# Changing a nanobody against a DUF4219 domain-containing protein

The target was a DUF4219 domain-containing protein from Pentapetalae.

Target sequence: MSEDKTLTKIPHFDGHYDHWSELMENLLRAKGLWSLVEEGFTEPEVGVETTAAQQRSLEELKMKDHQVKHYLFQAIDRVVFEQILDRRTSKIVWESMKRKFGGNERVKRSLLQTLRRDFEVLIMKNDESIDDYFRRVMTVS

Starting nanobody, numbered sequentially along the chain: EVQLVESGGGVVQPGGSLRLSCVASRIPLADNNVAWYRQTPGNQRDWLATIDPFGLPKYADSVKGRFTVSRDNAKNTVYLQMNSLRPEDTALYYCRDKFGWYWGQGTLVTVSS

Folding the sequences together gives this model.
Amino acid sequence: MSEDKTLTKIPHFDGHYDHWSELMENLLRAKGLWSLVEEGFTEPEVGVETTAAQQRSLEELKMKDHQVKHYLFQAIDRVVFEQILDRRTSKIVWESMKRKFGGNERVKRSLLQTLRRDFEVLIMKNDESIDDYFRRVMTVS
Amino acid sequence: EVQLVESGGGVVQPGGSLRLSCVASRIPLADNNVAWYRQTPGNQRDWLATIDPFGLPKYADSVKGRFTVSRDNAKNTVYLQMNSLRPEDTALYYCRDKFGWYWGQGTLVTVSS
């Protein structure tokens, strides 16, 4: 158990998407799982005849996809998890995170600096972290 | 004992076409997820195309409309038809089995101006 902790460190999502996504992609590549995110998979339409071999192959893809989702869900807090509405596949989860949290951090900070110049009434609370303050300001805007 | 072998690479002019083959021994490519990748020096392998267990293709945006993946179950072979080739398509092309446990040695494609 303790040996696995040093070999499988899951990068925590702290709001810095570009850095986190590179670390997570590298972890998934090292585990042989990145293809589930990059390529995705589809299920046959309801009522389409399939062979036993095709079904076994699909079940293997589903098992691997659950492993990827396990890593992704361990990497994120409950607040982030609740913002991902469609969780059917790891590719869907990944693309949702990219859409919601991806972007240029420099642009976000520049916008926040502009808003601060316009709003003197927004002050940081005593026990509020920098991340919590930015989260609150972005929600009010 | 388990082998995947890519073939069909070569030198082609821009706008040309090539057909790559991936033949496997001792593992079935039929009814499995099989994918094509390519690699340039100093870079990670880039995903190009996948044919799924049901024979349905998926493509990376960079090759959509130019590349076609297909499979011949009787020959345990997967193909990549490459049309409208560009100099940036120059790379070593690999196939892989369902989860990347087995890769071929690669076949070199050179698109020269």

Every structure and binding effect described here was predicted by computation rather than measured.

## Design 1: L56R and F99L

The binder's Leu56, in CDR2, had no steady target contact, while its CDR3 residue Phe99 lay against target Glu60, Leu61 and Lys64. L56R with F99L was predicted to leave binding about as tight, so the starting nanobody remained the parent sequence.

Arg56 rested on target Thr42 and hydrogen-bonded to the backbone of Thr42 and Glu43, while Leu99 met target Leu36, Leu61 and Lys64. The binder's Asn33 and Pro53 lost contacts, which may have offset the gains.

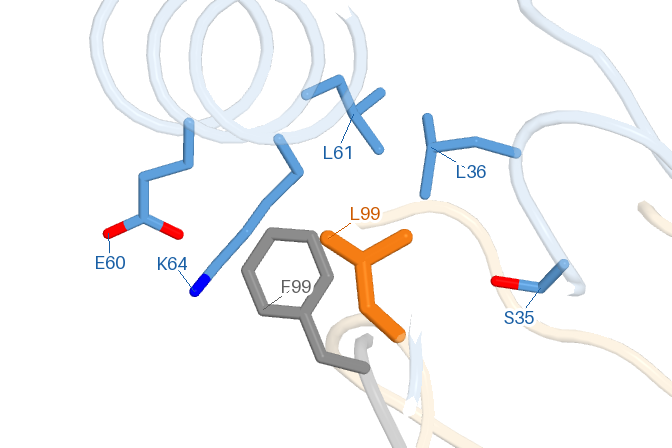
F99L near target Leu36, Glu60, Leu61 and Lys64, with the old side chain gray, the new one orange and target residues blue. The close-ups each come from a single predicted structure, whose polar contacts are dashed; the text counts only contacts that most of the models share.

## Design 2: P53F, F54L and F99L

F99L returned alongside two CDR2 changes. Binder Pro53 had touched target Ser57 and Leu61 and made a backbone hydrogen bond to Gln54; binder Phe54 had covered target Pro44, Thr50, Gln54 and Leu58. Predicted affinity was higher, and this became the parent sequence.

Phe53 now lay against target Pro44 and Gln54, Leu54 against Pro44 and Val48, and Leu99 against Ser57 and Glu60. New hydrogen bonds joined the binder's Ala30 backbone to target Gln54 and its Lys58 to target Thr42. The rearranged hydrophobic pair may fit better around Pro44, though no change was tested alone.

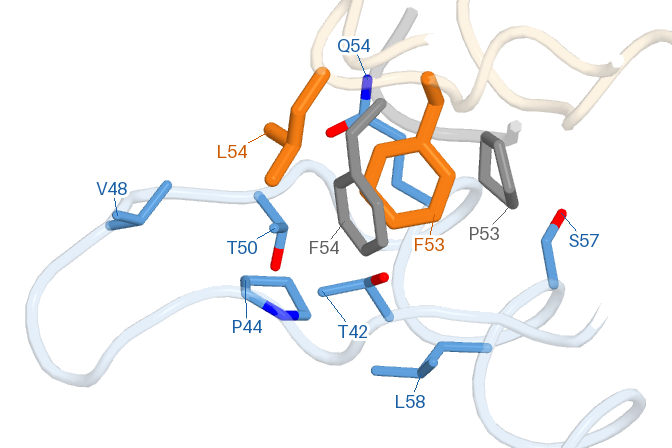
P53F and F54L near target Pro44, Val48 and Gln54.

## Design 3: T50S and L54Y

Binder Thr50, in CDR2, had hydrogen-bonded to target Glu39, and Leu54 had touched target Pro44 and Val48. Given T50S and L54Y, binding was expected to be greatly diminished.

The binder could not be placed reliably, leaving its new contacts unknown. Serine keeps threonine's hydroxyl, whereas tyrosine adds bulk that might fit poorly beside the binder's Phe53.

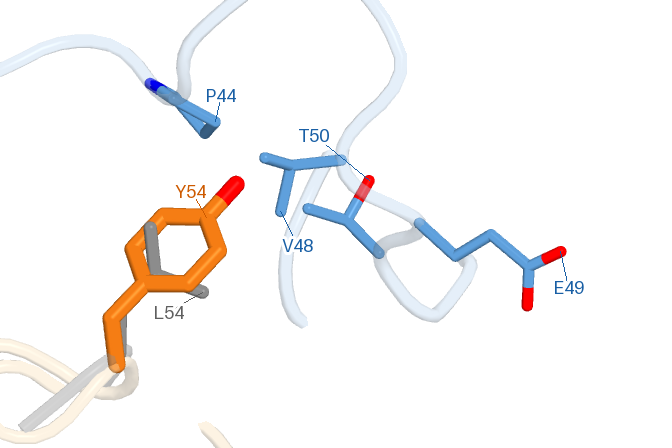
L54Y laid onto the parent's pose, near target Pro44 and Val48.

## Design 4: D31L and F53Y

Binder Asp31, in CDR1, had touched target Ala53 and Gln54, with a backbone hydrogen bond to Ser57. Binder Phe53 had rested on target Pro44 and Gln54. D31L with F53Y was predicted to loosen binding considerably.

No dependable complex emerged. Leucine removes a charge beside polar target groups, and tyrosine adds a hydroxyl that needs a partner; either could have been costly.

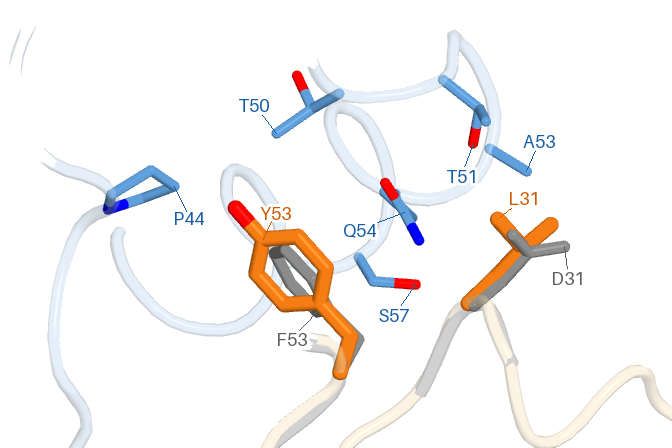
D31L and F53Y laid onto the parent's pose, near target Pro44, Ala53 and Gln54.

## Design 5: D31E and L99G

D31E lengthened the binder's acidic side chain beside target Ala53 and Gln54, and L99G removed the side chain touching target Ser57 and Glu60. Computed affinity fell far below that of the parent sequence.

The binder's position was uncertain. Glycine gives up packing and makes a loop more flexible, a plausible cost, although the longer acid may also have mattered.

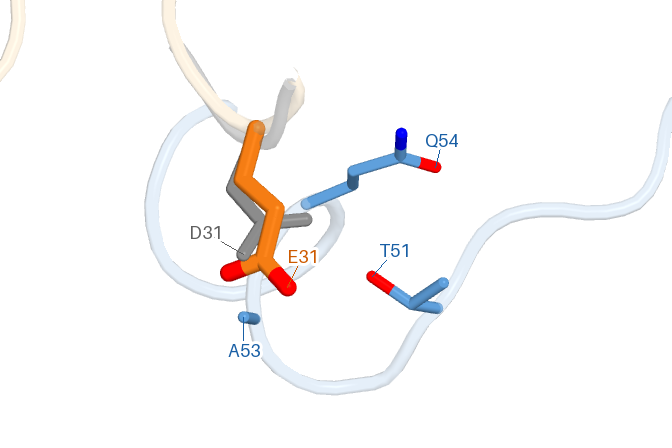
D31E overlaid on the parent's pose, near target Thr51, Ala53 and Gln54.

## Design 6: N33A and T50V

Binder Asn33, in CDR1, had only grazed target Leu61, while Thr50 had hydrogen-bonded to target Glu39. The predicted verdict on N33A with T50V was worsened binding.

Ala33 made no lasting contact. Val50 still touched Glu39, but valine has threonine's shape without its hydroxyl. The binder also lost Arg96's salt bridge to Glu39 and Leu54's contact with target Val48, though its Lys98 gained a hydrogen bond to the target's Ser35 backbone. Depriving Glu39 of polar partners was a likely cause.

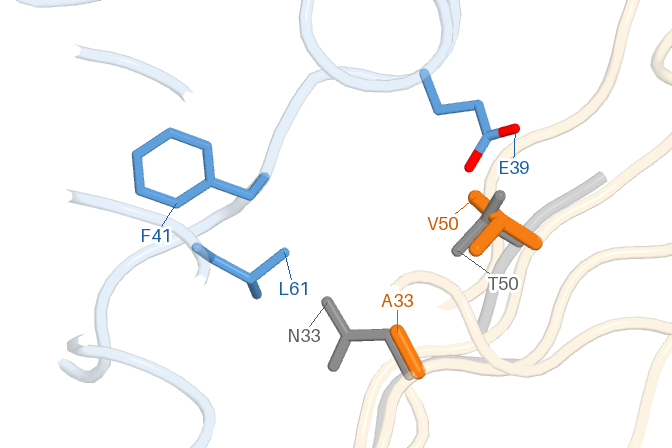
T50V and N33A near target Glu39, Phe41 and Leu61.

## Design 7: L54F and L99Y

Two binder leucines became aromatic: Leu54, beside target Pro44 and Val48, and Leu99, beside target Ser57 and Glu60. Given these changes, much weaker binding was expected.

No trustworthy pose was found. Both positions had held rings in the starting nanobody, so any difficulty with size presumably depended on context, such as the binder's newer Phe53.

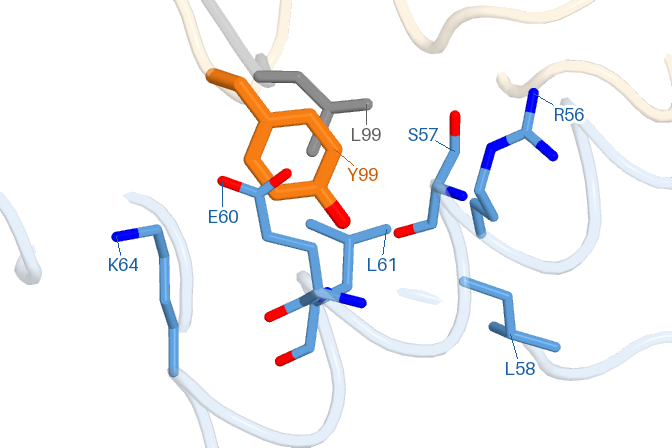
L99Y overlaid on the parent's pose, near target Ser57, Glu60 and Leu61.

## Design 8: D31E, F53P and R96H

Binder Asp31 and Phe53 had both touched target Gln54, and Arg96, in CDR3, had formed a salt bridge with target Glu39. The three changes were predicted to leave the nanobody binding far less tightly.

The new contacts could not be determined. Histidine, shorter and mostly neutral, would hardly replace arginine's charge, and restoring Pro53 without Phe54 left neither position aromatic.

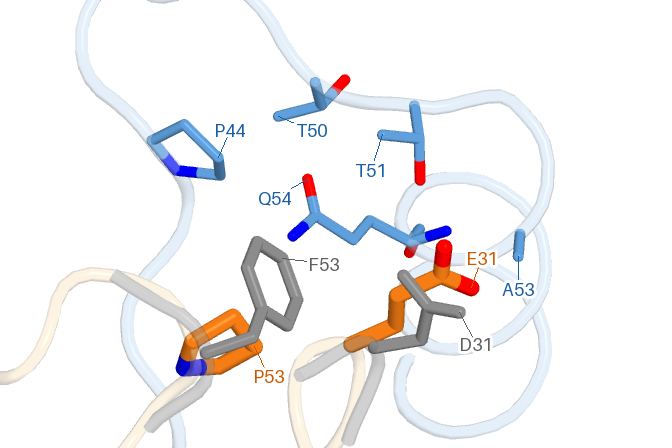
D31E and F53P laid onto the parent's pose, near target Pro44, Ala53 and Gln54.

## Design 9: L56R and K98S

Binder Leu56 had lacked a steady partner, while Lys98, in CDR3, had touched target Leu61 and hydrogen-bonded to the Gly40 backbone. With L56R and K98S, modelled affinity was higher, and this became the parent sequence.

Arg56 again reached the backbone of target Thr42 and Glu43. Ser98 hydrogen-bonded to target Glu39, and binder Trp47 gained a backbone hydrogen bond to target Glu38. Arginine suits exposed backbone oxygens and a hydroxyl suits a carboxylate, so both changes may have helped.

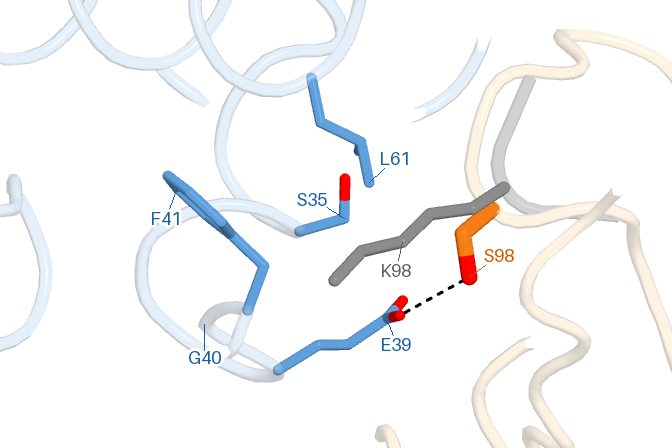
K98S near target Glu39, Gly40 and Leu61.

## Design 10: A35K, L99D and W101Q

Binder Ala35, in CDR1, had brushed target Glu39. In CDR3, Leu99 now spanned target Ser57, Glu60, Leu61 and Lys64, and Trp101 covered target Lys31 and Gly32. The computed verdict on changing all three was greatly worsened binding.

No convincing arrangement emerged. Replacing two hydrophobic side chains probably sacrificed packing, and Asp99 might have repelled target Glu60.

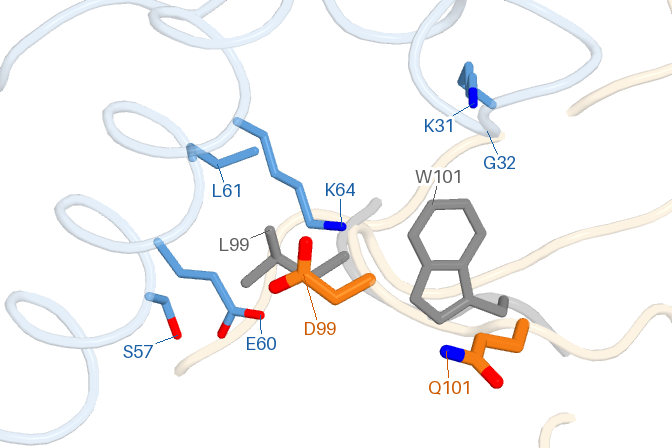
L99D and W101Q overlaid on the parent's pose, near target Lys31, Gly32, Glu60 and Leu61.

## Design 11: F53W, R56A and L99Y

Binder Phe53 had touched target Gln54, Arg56 had held the target backbone at Thr42 and Glu43, and Leu99 had lain along the helix bearing target Leu61. Given these changes, binding was expected to drop sharply.

The pose was unresolved. Alanine cannot supply arginine's hydrogen bonds, and the two larger side chains may have added crowding.

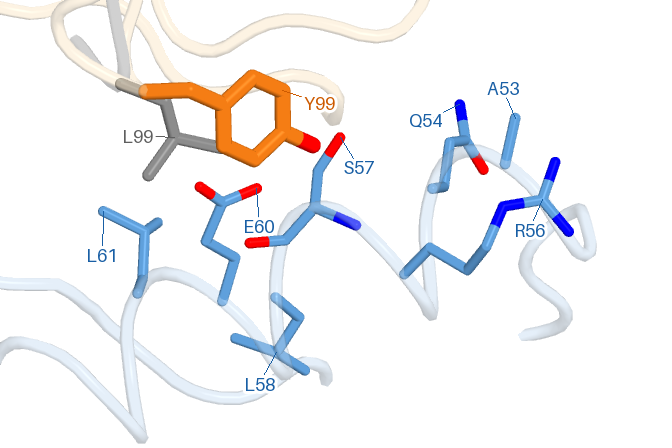
L99Y laid onto the parent's pose, near target Ser57, Glu60 and Leu61.

## Design 12: T50Y, F53L and W101L

Binder Thr50 had bonded to target Glu39, Phe53 had met target Gln54, and Trp101 had covered target Lys31 and Gly32. Together, the changes were predicted to make binding much looser.

The binder had no reliable placement. Tyrosine might be too long to position its hydroxyl as threonine did, while both leucines offered less surface than the rings they replaced.

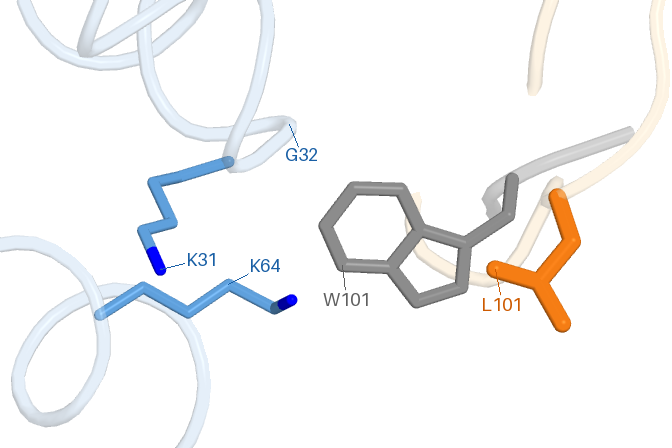
W101L overlaid on the parent's pose, near target Lys31, Gly32 and Lys64.

## Design 13: A35L and K58Y

Binder Ala35 had just reached target Glu39, and Lys58, in CDR2, had hydrogen-bonded to target Thr42. With A35L and K58Y, predicted affinity was far lower than the parent's.

There was no dependable structure to explain this. Leucine might have crowded the polar groups around Glu39, or tyrosine might have missed Thr42.

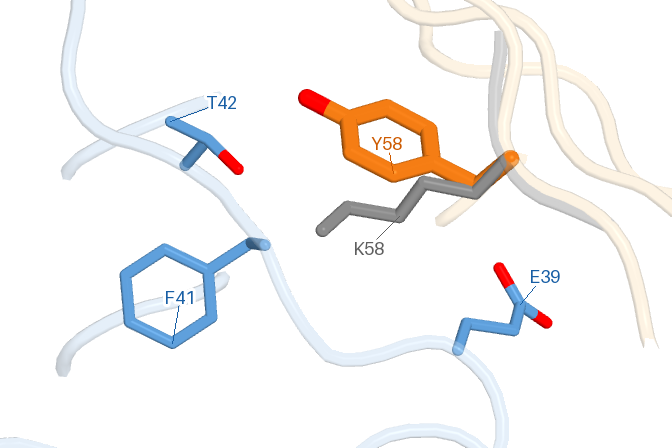
K58Y laid onto the parent's pose, near target Glu39, Phe41 and Thr42.

## Design 14: L29I and K58N

L29I altered a binder CDR1 residue with no persistent target contact, and K58N replaced the lysine bonded to target Thr42. The predicted verdict was improved binding, and this became the parent sequence.

Asn58 hydrogen-bonded to the backbone of target Glu39, and binder Asp31 gained a hydrogen bond to target Gln54. A short amide may suit that backbone better than a flexible lysine. Ile29 still had no steady partner, though it could have influenced CDR1's shape.

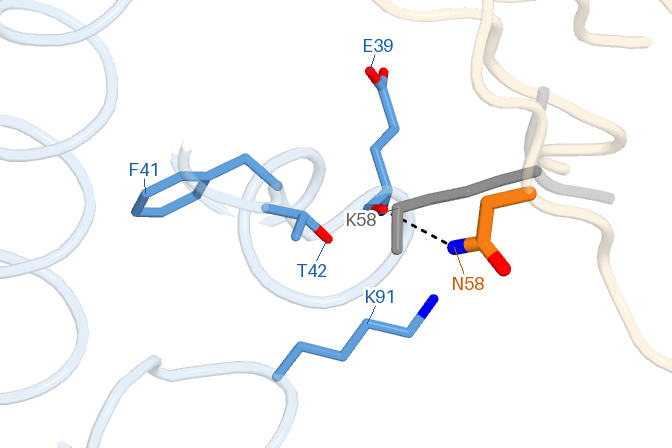
K58N near target Glu39, Thr42 and Lys91.

## Design 15: D31L and N33T

Binder Asp31 now hydrogen-bonded to target Thr51 and Gln54, while Asn33 only skimmed target Leu61. Given D31L and N33T, greatly diminished binding was expected.

The complex was uncertain, but leucine's side chain cannot form those hydrogen bonds, making it a plausible culprit.

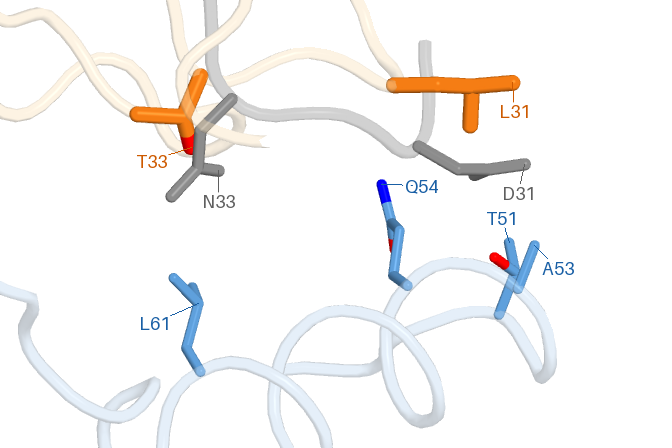
D31L and N33T near target Thr51, Gln54 and Leu61.

## Design 16: D31T, D52S and N58D

Binder Asp31 had bonded to target Thr51 and Gln54, Asp52 in CDR2 had grazed target Thr42, and Asn58 had held the target's Glu39 backbone. These changes were predicted to leave binding far weaker.

Thr31 kept only the contact with target Ala53 and the backbone bond to Ser57, and Ser52 had no steady partner. Binder Asp58 and Arg56 formed salt bridges with target Lys91 and Glu45, respectively. However, Arg56 lost its hydrogen bonds to the target backbone, and binder Thr50 lost its bond to Glu39. The new charge pairs apparently could not compensate.

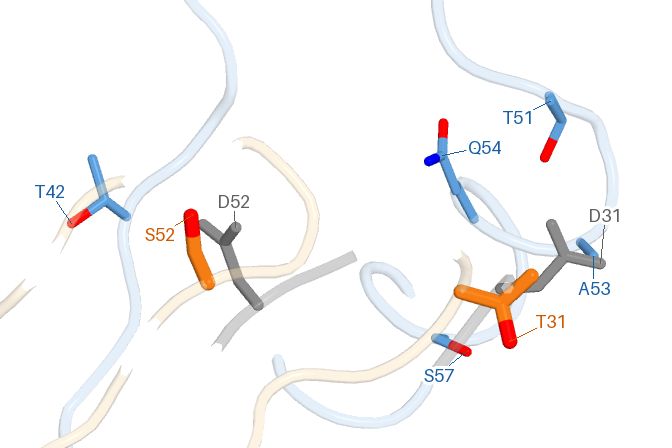
D31T and D52S near target Thr42, Thr51, Ala53 and Gln54.

## Design 17: F53I, R56Q and L99W

Binder Phe53 had rested on target Pro44 and Gln54, Arg56 had bonded to target Thr42 and Glu43, and Leu99 had sat against the target's Leu61 helix. Computed affinity for this variant was much lower.

No pose could be trusted. Isoleucine lacks a flat ring, glutamine has less reach than arginine, and tryptophan may have been too large.

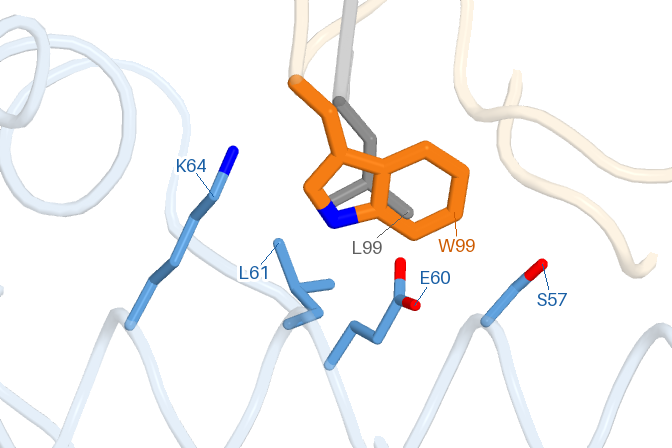
L99W near target Ser57, Glu60, Leu61 and Lys64.

## Design 18: N33V and A35Y

Binder Asn33 and Ala35 had made only glancing contact with target Leu61 and Glu39, respectively. The modelled verdict on N33V with A35Y was much worse binding.

Placement was again unreliable. Every larger residue tried at binder position 35 accompanied a steep predicted loss, suggesting limited room, although none was tested alone.

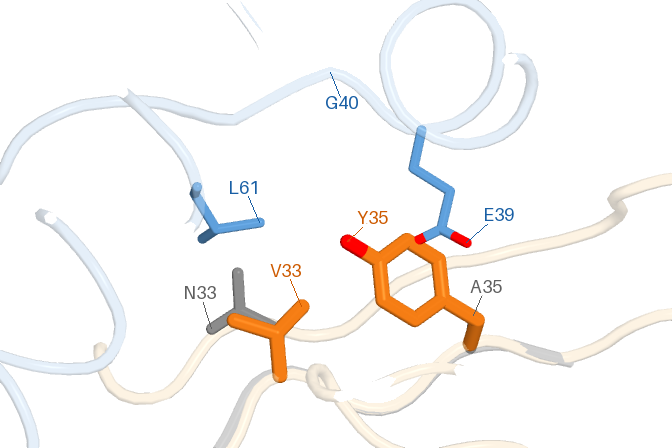
A35Y and N33V overlaid on the parent's pose, near target Glu39, Gly40 and Leu61.

## The resulting nanobody

Design 14 was the best overall, with a confidently modelled interface and far better predicted binding than the start. It carried L29I, P53F, F54L, L56R, K58N, K98S and F99L.

Final sequence: EVQLVESGGGVVQPGGSLRLSCVASRIPIADNNVAWYRQTPGNQRDWLATIDFLGRPNYADSVKGRFTVSRDNAKNTVYLQMNSLRPEDTALYYCRDSLGWYWGQGTLVTVSS

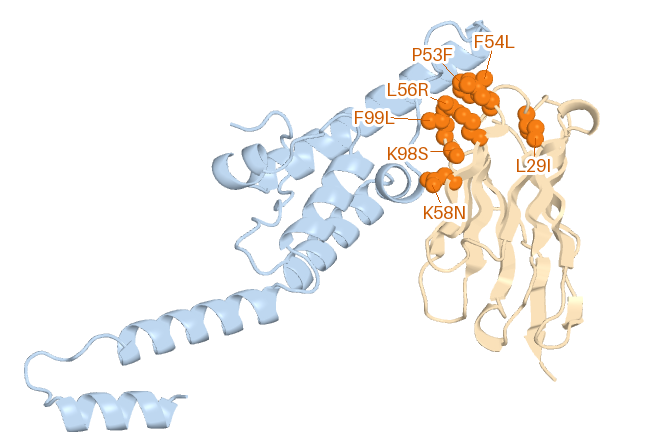
The final complex, with the target pale blue, the binder pale orange and side chains that differ from the start as orange spheres.

## What this target wants from a binder

The predictions favored hydrogen-bond donors around target Glu39: binder Tyr37, Thr50 and Ser98, with Asn58 addressing its backbone. They also favored a long donor, Arg56, for the backbone of target Thr42 and Glu43, and a short acceptor, Asp31, for target Thr51 and Gln54. The binder's framework Gln44 met target Arg29, and its Trp47 met target Glu38 and Glu39, though neither was varied.

For packing, the favored binder residues were Phe53 and Leu54 around target Pro44, and Leu99 along the target helix from Ser57 to Lys64.

The predictions disfavored designs that replaced binder Asp31, Thr50 or Trp101, enlarged Ala35, put glycine, aspartate, tyrosine or tryptophan at position 99, or traded established hydrogen bonds for salt bridges. Because the changes always came in groups, each single-position preference remains an inference.